The target was ATPase P from Bacillota.

Target sequence: MDKVLVYDIPGRGTLEIRHLVLDLNGTIAFQGKIRESTRRLINELSRRVKVYVLTADTRGKAHHLCSSLEAEVCLIEKGREKEGKAEFIREKGSGETIALGNGDNDQLMLEASLLGIVVLGEEGCSVPSLLKADMVVKDVDTALGILLDPDTLKATLRG

Starting binder sequence: MSEKFKKIKEKAKKIFEDKGLPYEEDENAIMAVIGAVKLFVYDDDGEILIFLKLGRGYSDEDLLEAFKSALKIIDEIENQ

Backbone model:
């Protein structure tokens, strides 16, 4: 089965989102933990779209944090995180990709994505990433909930 | 529309009107324009979602000024 989120936006046509790309630390994880509500929302989305978690952390730490997530964990080269994350978005297809981030290393991937969402959560967010994002949420669960509810996303993109 | 959202929406409308902010509403949502930023309050089956959409084509200064104003308004909406 082909996993795709489909949004029919009056006046803009049909958007087909095939990739959901999530930064790990500061976006979906805080102090080495991912909340159960966040895990549940990610796993619900994974039934409808391919979900990726990007991190420069070691494979062992990423595996531990993400063990219950239905998502592909992708390691980004240390020292090139900003560029590497953006290259990942472009490789998947900018026009079919939504990205969530918070830190300075997320700014280029947020800009490259069809919809870049910055999370102003417990660890805050970088000002460059805020300025390059399309949307701001104070809780990652808000963003994940919006993506699961086509009516909310239609209202946001329409006006 | 949930009873929780009805109360939040009416409070938001009063705030937007008092500040002279243009806004639009429907049964499950209200949106205000705050300079370069749009503030959304949405009722997702009793879950209240509040978020901002950043406008395109604005300077960094205009975006940051609008963002600061929007955060204060979110605080007013959420706090009595």

Nothing was measured at the bench; all structures and effects on binding were computed predictions.

## Variant 1: Phe67Thr

Phe67Thr was predicted to strengthen binding greatly over the starting design, and became the baseline. On binder helix 2, Phe67 had rested against target Leu120, Leu130 and Val136, whereas threonine reached only Leu130. Elsewhere, binder Lys53 gained contact with target Thr156, and binder Leu71 with target Lys138. Removing the bulky ring may have let the surrounding surfaces fit together better.

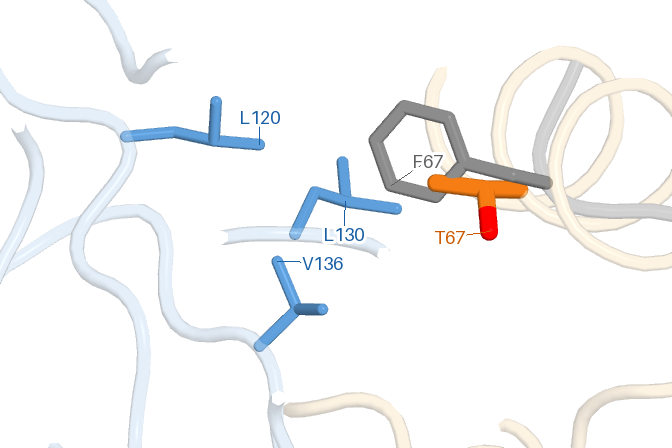
Phe67Thr, with the old side chain in gray, the new one in orange, and target Leu120, Leu130 and Val136 in blue. Only one of the repeated predictions is pictured each time, with dashes for its possible hydrogen bonds; some don't hold up in repeat predictions, and the text doesn't count them.

## Variant 2: Gly57Asp/Leu64Ile/Thr67Phe

Gly57Asp/Leu64Ile/Thr67Phe was far less likely to bind than the baseline, by the model. The restored phenylalanine recovered its old contacts, while binder Leu71 lost target Lys138. On the same helix, Ile64 kept target Leu131 but lost Val127; loop position 57 had no steady contact before or after. The result was consistent with a ring being too large at 67, although the three effects could not be separated.

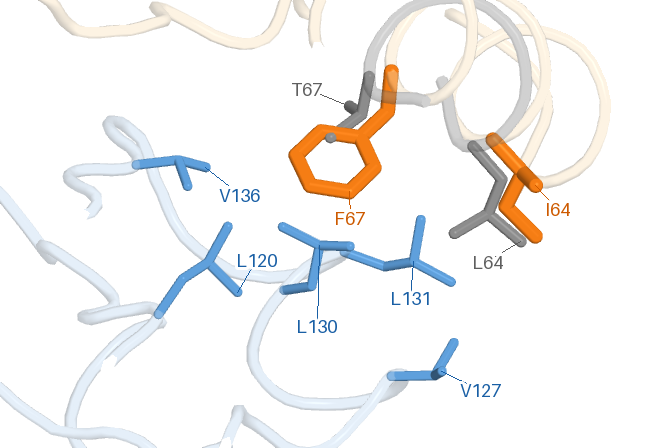
Leu64Ile and Thr67Phe beside target Leu120, Val127, Leu130, Leu131 and Val136.

## Variant 3: Phe51Asn

Phe51Asn was predicted to be severely damaging. From binder strand 4, Phe51 had reached target Met135, Thr142, Ile146, Thr152 and Thr156. With asparagine there, the binder could not be placed reliably. A short polar amide was probably a poor match for this largely hydrophobic patch.

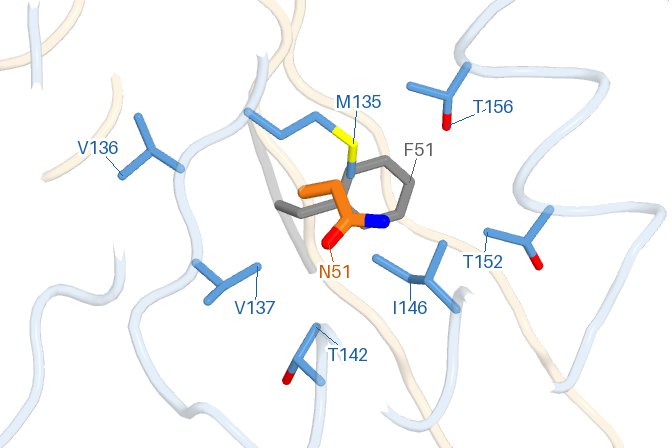
Phe51Asn overlaid on the baseline pose, near target Met135, Thr142, Ile146, Thr152 and Thr156.

## Variant 4: Phe51His

Phe51His was expected to hurt badly, so phenylalanine stayed. No dependable complex emerged to show whether histidine could cover the patch around target Met135 and Ile146. Histidine is aromatic but smaller and more polar than phenylalanine, which suggested that a ring alone was not enough.

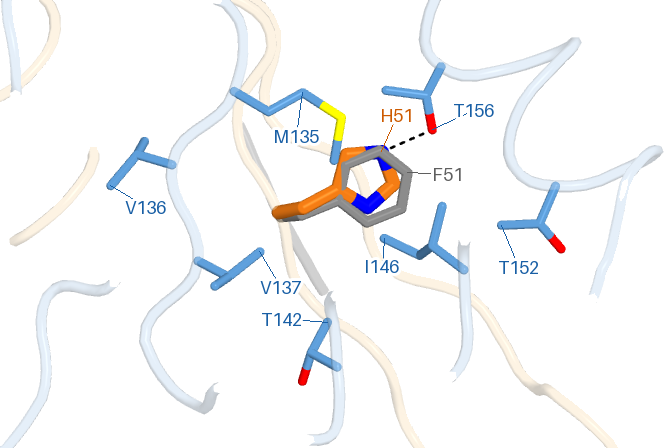
Phe51His among target Met135, Thr142, Ile146, Thr152 and Thr156.

## Variant 5: Phe40Ala/Leu52Tyr/Asp75Trp

Phe40Ala/Leu52Tyr/Asp75Trp was predicted to weaken binding sharply, and its bound arrangement was uncertain. In the baseline, Phe40 on binder strand 3 touched target Thr156, Leu52 on binder strand 4 paired backbones with target Val136, and Asp75 on binder helix 2 formed a salt bridge with target Lys138. Lost hydrophobic surface, crowding at the paired strands or the missing charge could each have contributed.

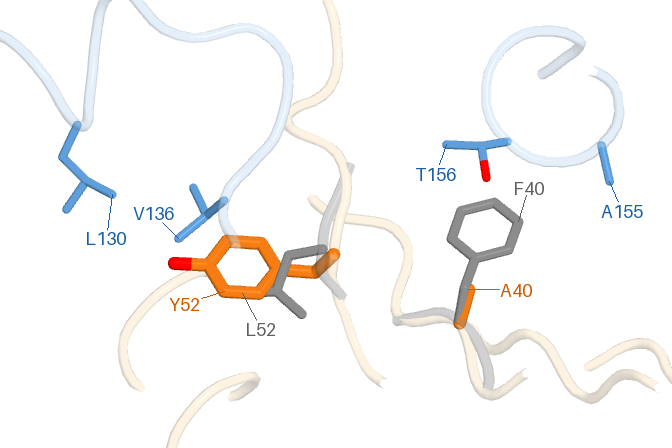
Leu52Tyr and Phe40Ala with target Leu130, Val136, Ala155 and Thr156.

## Variant 6: Lys53Gly/Leu54Lys/Leu64Trp

With Lys53Gly/Leu54Lys/Leu64Trp, the model made binding much less likely. On binder strand 4, Gly53 gave up target Thr156 and only grazed Asp134. Lys54 kept the backbone pairing with target Asp134, but traded leucine's hydrophobic contacts with Leu130 and Val136 for hydrogen bonds to the backbone of Leu130, Leu131 and Ala133. Binder Trp64 met target Leu130 and Leu131 instead of Val127 and Leu131, and binder Leu49, Leu63 and Leu71 also lost contacts. The new hydrogen bonds apparently could not repay the disturbed packing.

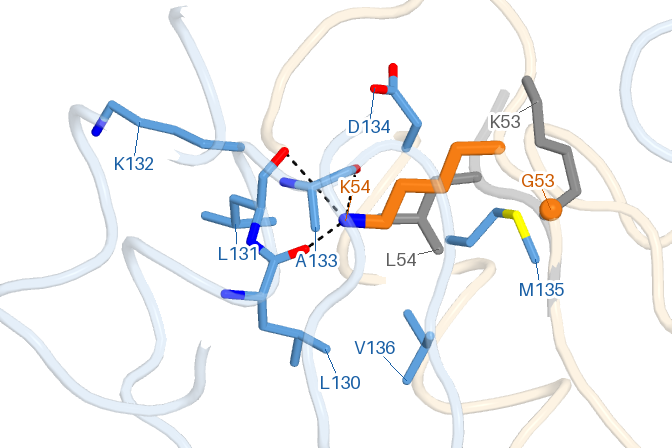
Leu54Lys and Lys53Gly along the target stretch from Leu130 to Val136.

## Variant 7: Tyr42Lys/Leu52Phe/Leu54Tyr

Tyr42Lys/Leu52Phe/Leu54Tyr was predicted to be highly damaging. Lys42, on binder strand 3, still touched target Thr152, and binder Phe52 preserved the contact and backbone bond with target Val136. Binder Tyr54 lay against target Leu130, Leu131 and Val136 and hydrogen-bonded to the Leu130 backbone, but lost the pairing with Asp134. Binder Leu49, Phe51 and Leu64 lost target Ile146, Thr142 and Val127, respectively, so the added rings may have shifted the binder.

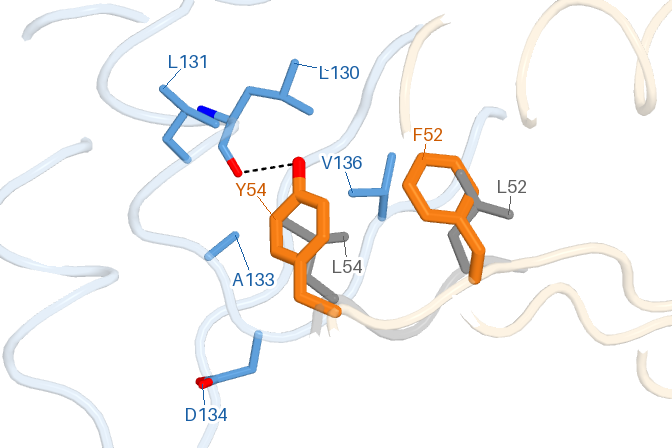
Leu54Tyr and Leu52Phe facing target Leu130, Leu131, Ala133, Asp134 and Val136.

## Variant 8: Leu64Asn

Leu64Asn brought a large predicted weakening of binding. Leucine had joined binder helix 2 to target Val127 and Leu131, and the variant gave no trustworthy pose. Those aliphatic side chains offer an amide no hydrogen-bond partner, a likely reason for the loss.

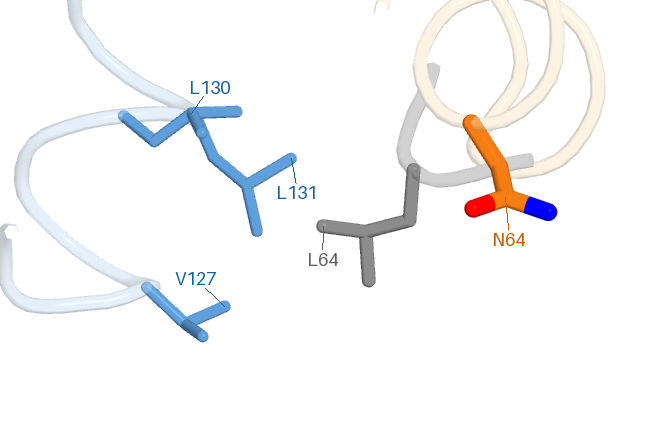
Leu64Asn superimposed on the baseline pose, with target Val127, Leu130 and Leu131.

## Variant 9: Phe51Gly

Phe51Gly was expected to hurt and was not kept. The ring's contacts disappeared, leaving glycine just brushing target Val136, and binder Leu64 lost target Val127. However, binder Phe40 now reached target Met135 and Ile146, and binder Tyr42 hydrogen-bonded to the backbone of target Thr156. Neighbors partly filling the vacancy might explain why glycine cost less than asparagine or histidine.

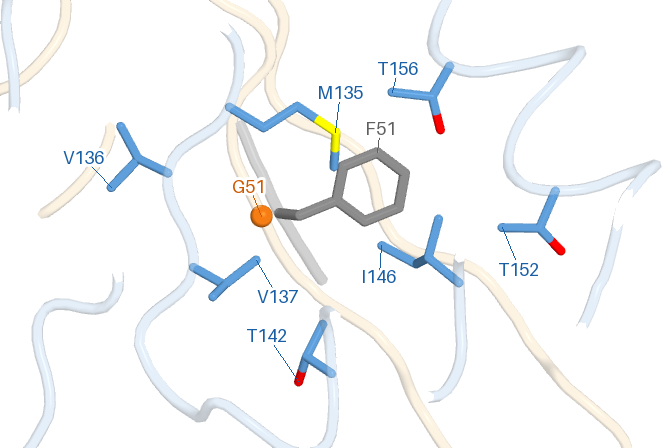
Phe51Gly with target Met135, Val136, Thr142, Ile146, Thr152 and Thr156.

## Variant 10: Ile50Phe

Ile50Phe left the design less likely to bind, by the model. Both side chains at this strand 4 position made only marginal contact with target Thr142, so the larger ring added nothing to the interface. Neighboring binder Leu49 lost target Ile146, hinting at an indirect effect on how the strand sat.

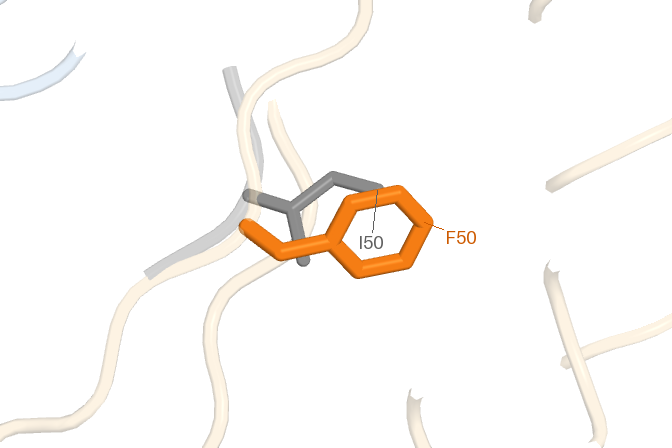
Ile50Phe, with no target residue near enough to be drawn.

## Variant 11: Phe40Leu/Asp60Ala/Leu64Lys

Phe40Leu/Asp60Ala/Leu64Lys was predicted to weaken binding greatly, and no reliable complex was obtained. Binder Phe40 had touched target Thr156, while binder Asp60 and Leu64 had both met target Leu131. Placing a charge beside target Val127 and Leu131 was a plausible cause, given the result for Leu64Asn, but the lysine was not tested alone.

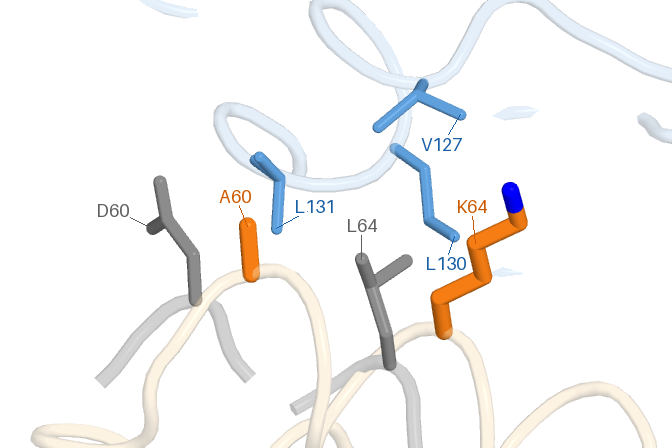
Leu64Lys and Asp60Ala near target Val127, Leu130 and Leu131.

## Variant 12: Arg56Phe

Arg56Phe was expected to hurt substantially. This binder loop arginine had lain close to target Arg12, so the replacement removed a possible repulsion. Yet phenylalanine found no lasting partner, and binder Leu54 lost target Val136. The contacts did not fully explain so large a penalty.

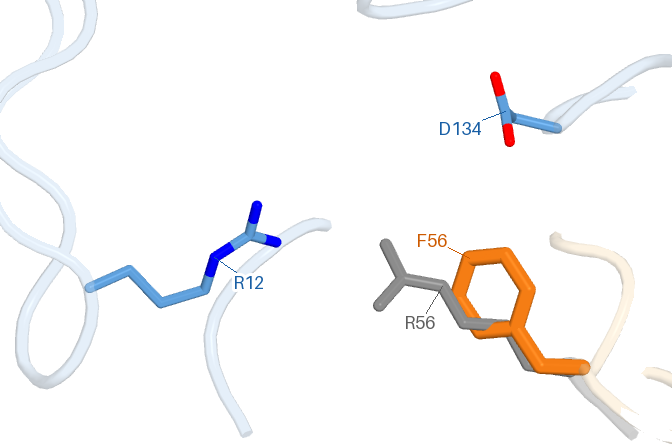
Arg56Phe with target Arg12 and Asp134.

## Variant 13: Leu71Ile

Leu71Ile was predicted to be damaging. Both isomers reached from binder helix 2 to target Leu120 and Lys138, so the contacts offered no explanation. Isoleucine branches nearer the backbone and generally suits helices less well, which may have mattered.

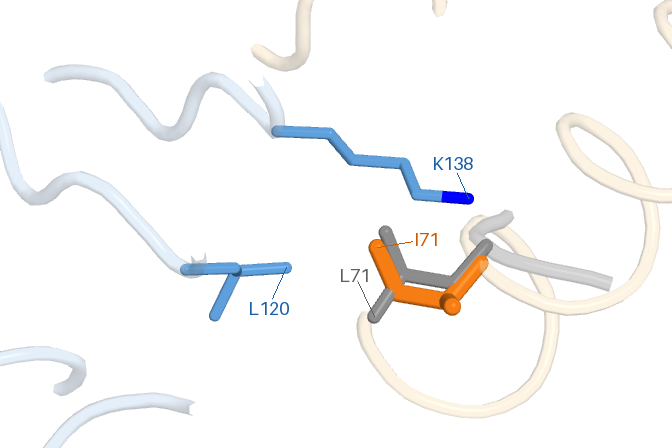
Leu71Ile against target Leu120 and Lys138.

## Variant 14: Lys38Arg/Tyr42Leu/Asp60Asn

Lys38Arg/Tyr42Leu/Asp60Asn was less likely to bind than the baseline, according to the model. On binder strand 3, position 38 lost a glancing contact with target Gly159, and Leu42 retained target Thr152. On binder helix 2, Asn60 touched target Leu131 as aspartate had. These small differences pointed to no clear cause.

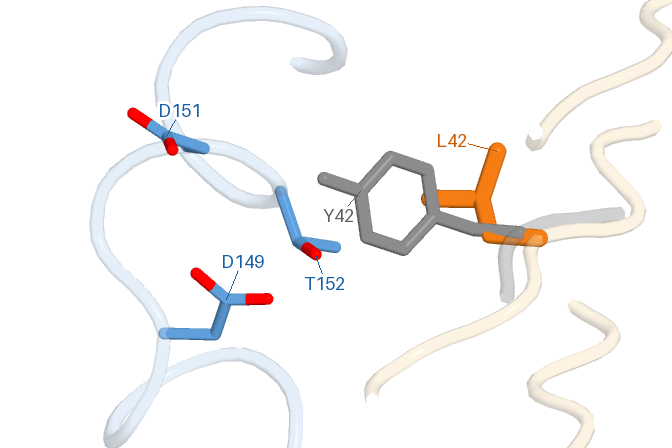
Tyr42Leu beside target Asp149, Asp151 and Thr152.

## Variant 15: Leu71Glu

For Leu71Glu, the prediction was much weaker binding. Glutamate kept target Leu120 but lost leucine's contact with Lys138, forming no salt bridge despite the opposite charges. Binder Leu49 also lost target Ile146. The site seemed to favor a nonpolar residue, perhaps one lying along the hydrocarbon part of the lysine.

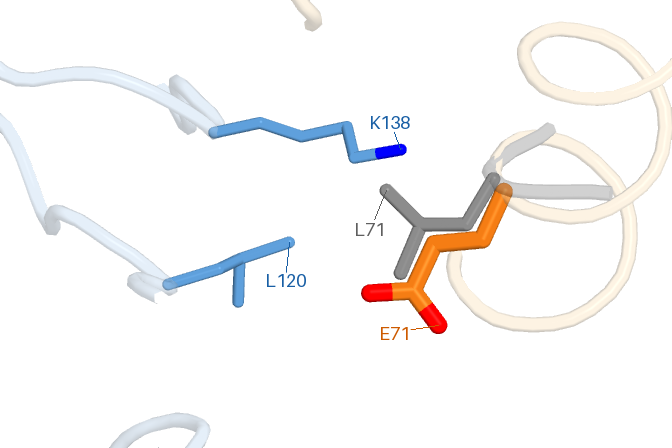
Leu71Glu with target Leu120 and Lys138.

## Variant 16: Asp44Ser

Asp44Ser was predicted to be strongly advantageous, and joined Phe67Thr in the baseline. On binder strand 3, Asp44 had held a negative charge against target Asp149, whereas serine formed a hydrogen bond with it. Binder Leu54 gained packing with target Asp134, while binder Phe51 lost target Thr142. Turning a repulsion into a hydrogen bond most likely accounted for the gain.

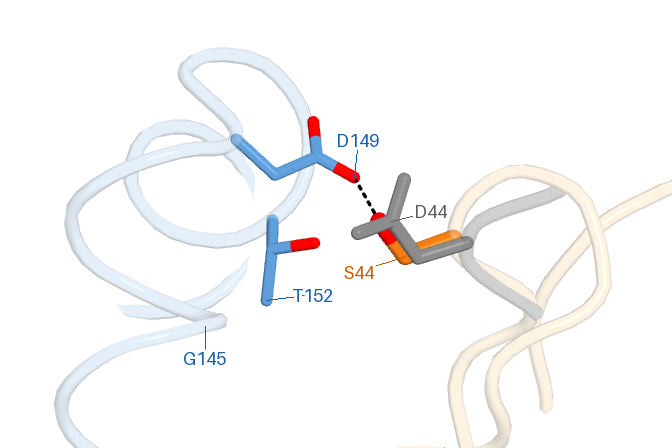
Asp44Ser near target Gly145, Asp149 and Thr152.

## Variant 17: Leu54Lys

Leu54Lys was far less likely to bind than the new baseline, by the model, which could not settle on a pose. Leucine had nestled against target Leu130, Asp134 and Val136 while pairing backbones with Asp134. Separated from its companions in variant 6, lysine was sufficient for a large loss, probably because it brought charge onto a hydrophobic surface.

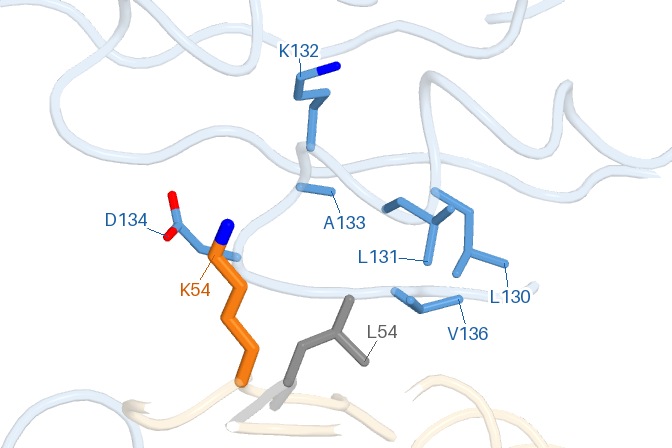
Leu54Lys laid over the baseline pose, with target Leu130 through Asp134 and Val136.

## Variant 18: Arg56Glu/Leu71Phe/Glu78Leu

Arg56Glu/Leu71Phe/Glu78Leu was expected to hurt severely and yielded no credible placement. In the current baseline, binder Arg56 formed a salt bridge with target Asp134, as did Glu78 on binder helix 2 with target Lys138. The replacements reversed the first charge, removed the second and enlarged the side chain facing target Leu120 and Lys138. Any of these could have been responsible.

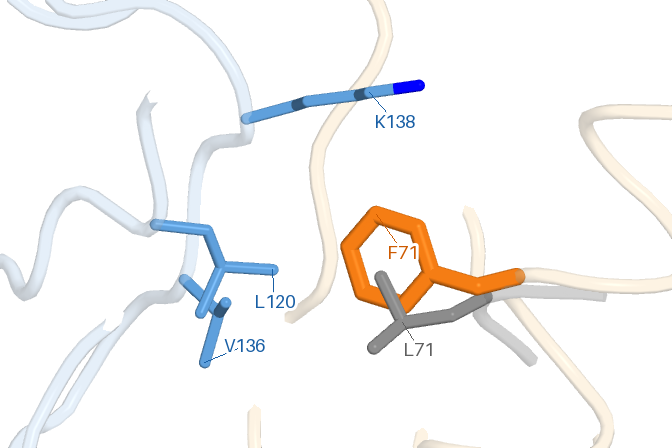
Leu71Phe among target Leu120, Val136 and Lys138.

## Variant 19: Tyr42Phe/Asp45Asn/Leu63Ile

Tyr42Phe/Asp45Asn/Leu63Ile was predicted to strengthen binding, and all three replacements were carried forward. Binder Phe42 kept tyrosine's contacts with target Asp151 and Thr152 and added Ala155, while binder Phe51 regained target Thr142. Binder loop position 45 still had no steady partner, and Ile63 on helix 2 kept target Leu131. Dropping the hydroxyl may have let the ring sit better, though no replacement could be credited alone.

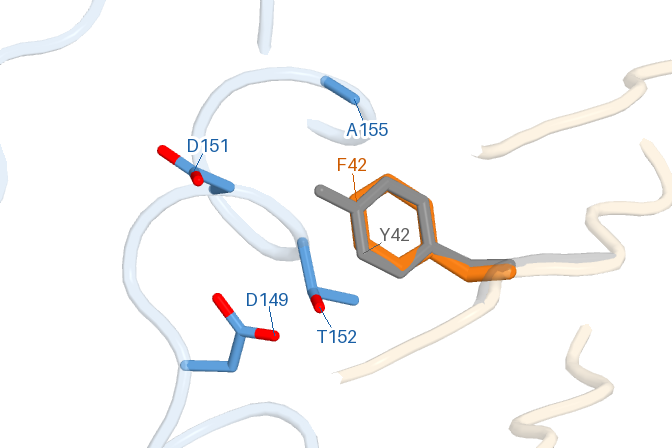
Tyr42Phe with target Asp149, Asp151, Thr152 and Ala155.

## The resulting design

The best design overall carried Tyr42Phe/Asp44Ser/Asp45Asn/Leu63Ile/Phe67Thr. By the model, it was far more likely to bind than the start, and its interface was predicted with confidence.

Final binder sequence: MSEKFKKIKEKAKKIFEDKGLPYEEDENAIMAVIGAVKLFVFDSNGEILIFLKLGRGYSDEDILEATKSALKIIDEIENQ

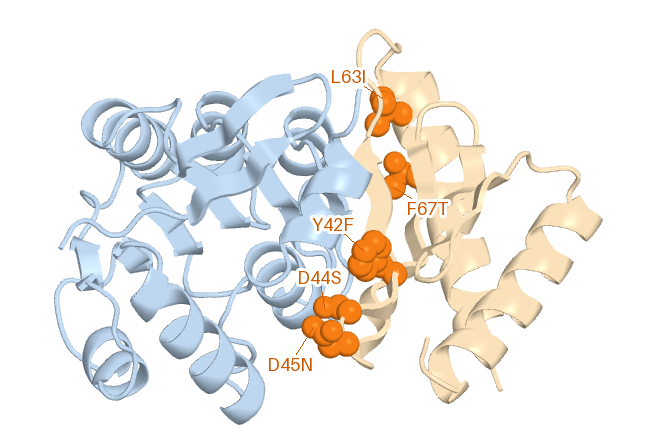
The whole final complex, with the target in pale blue, the binder in pale orange and side chains that differ from the start as orange spheres.

## What the predictions favored

The predictions favored a binder strand that paired its backbone with target Val136 and Asp134 through Leu52 and Leu54, with hydrophobic side chains covering the adjoining surfaces. Binder position 51 called for a large nonpolar ring over target Met135 and Ile146, supported by binder Phe40, Phe42 and Leu49. Leucine was the preferred residue among those tried at binder 54, 64 and 71, facing target Leu130, Leu131 and Leu120, respectively. At binder 67, a small threonine was favored over phenylalanine, even though it had no steady target contact in the final complex.

Among polar contacts, the predictions favored a neutral hydrogen-bonding residue at binder 44, opposite target Asp149. The best design also retained salt bridges from binder Arg56 to target Asp134, and from binder Asp75 and Glu78 to target Lys138, although neither binder acid was changed alone. The binder features to avoid, by the model, were polar or charged residues at 51, 54, 64 and 71, a vacancy at 51, phenylalanine at 50, 56 or 67, and a negative charge at 44.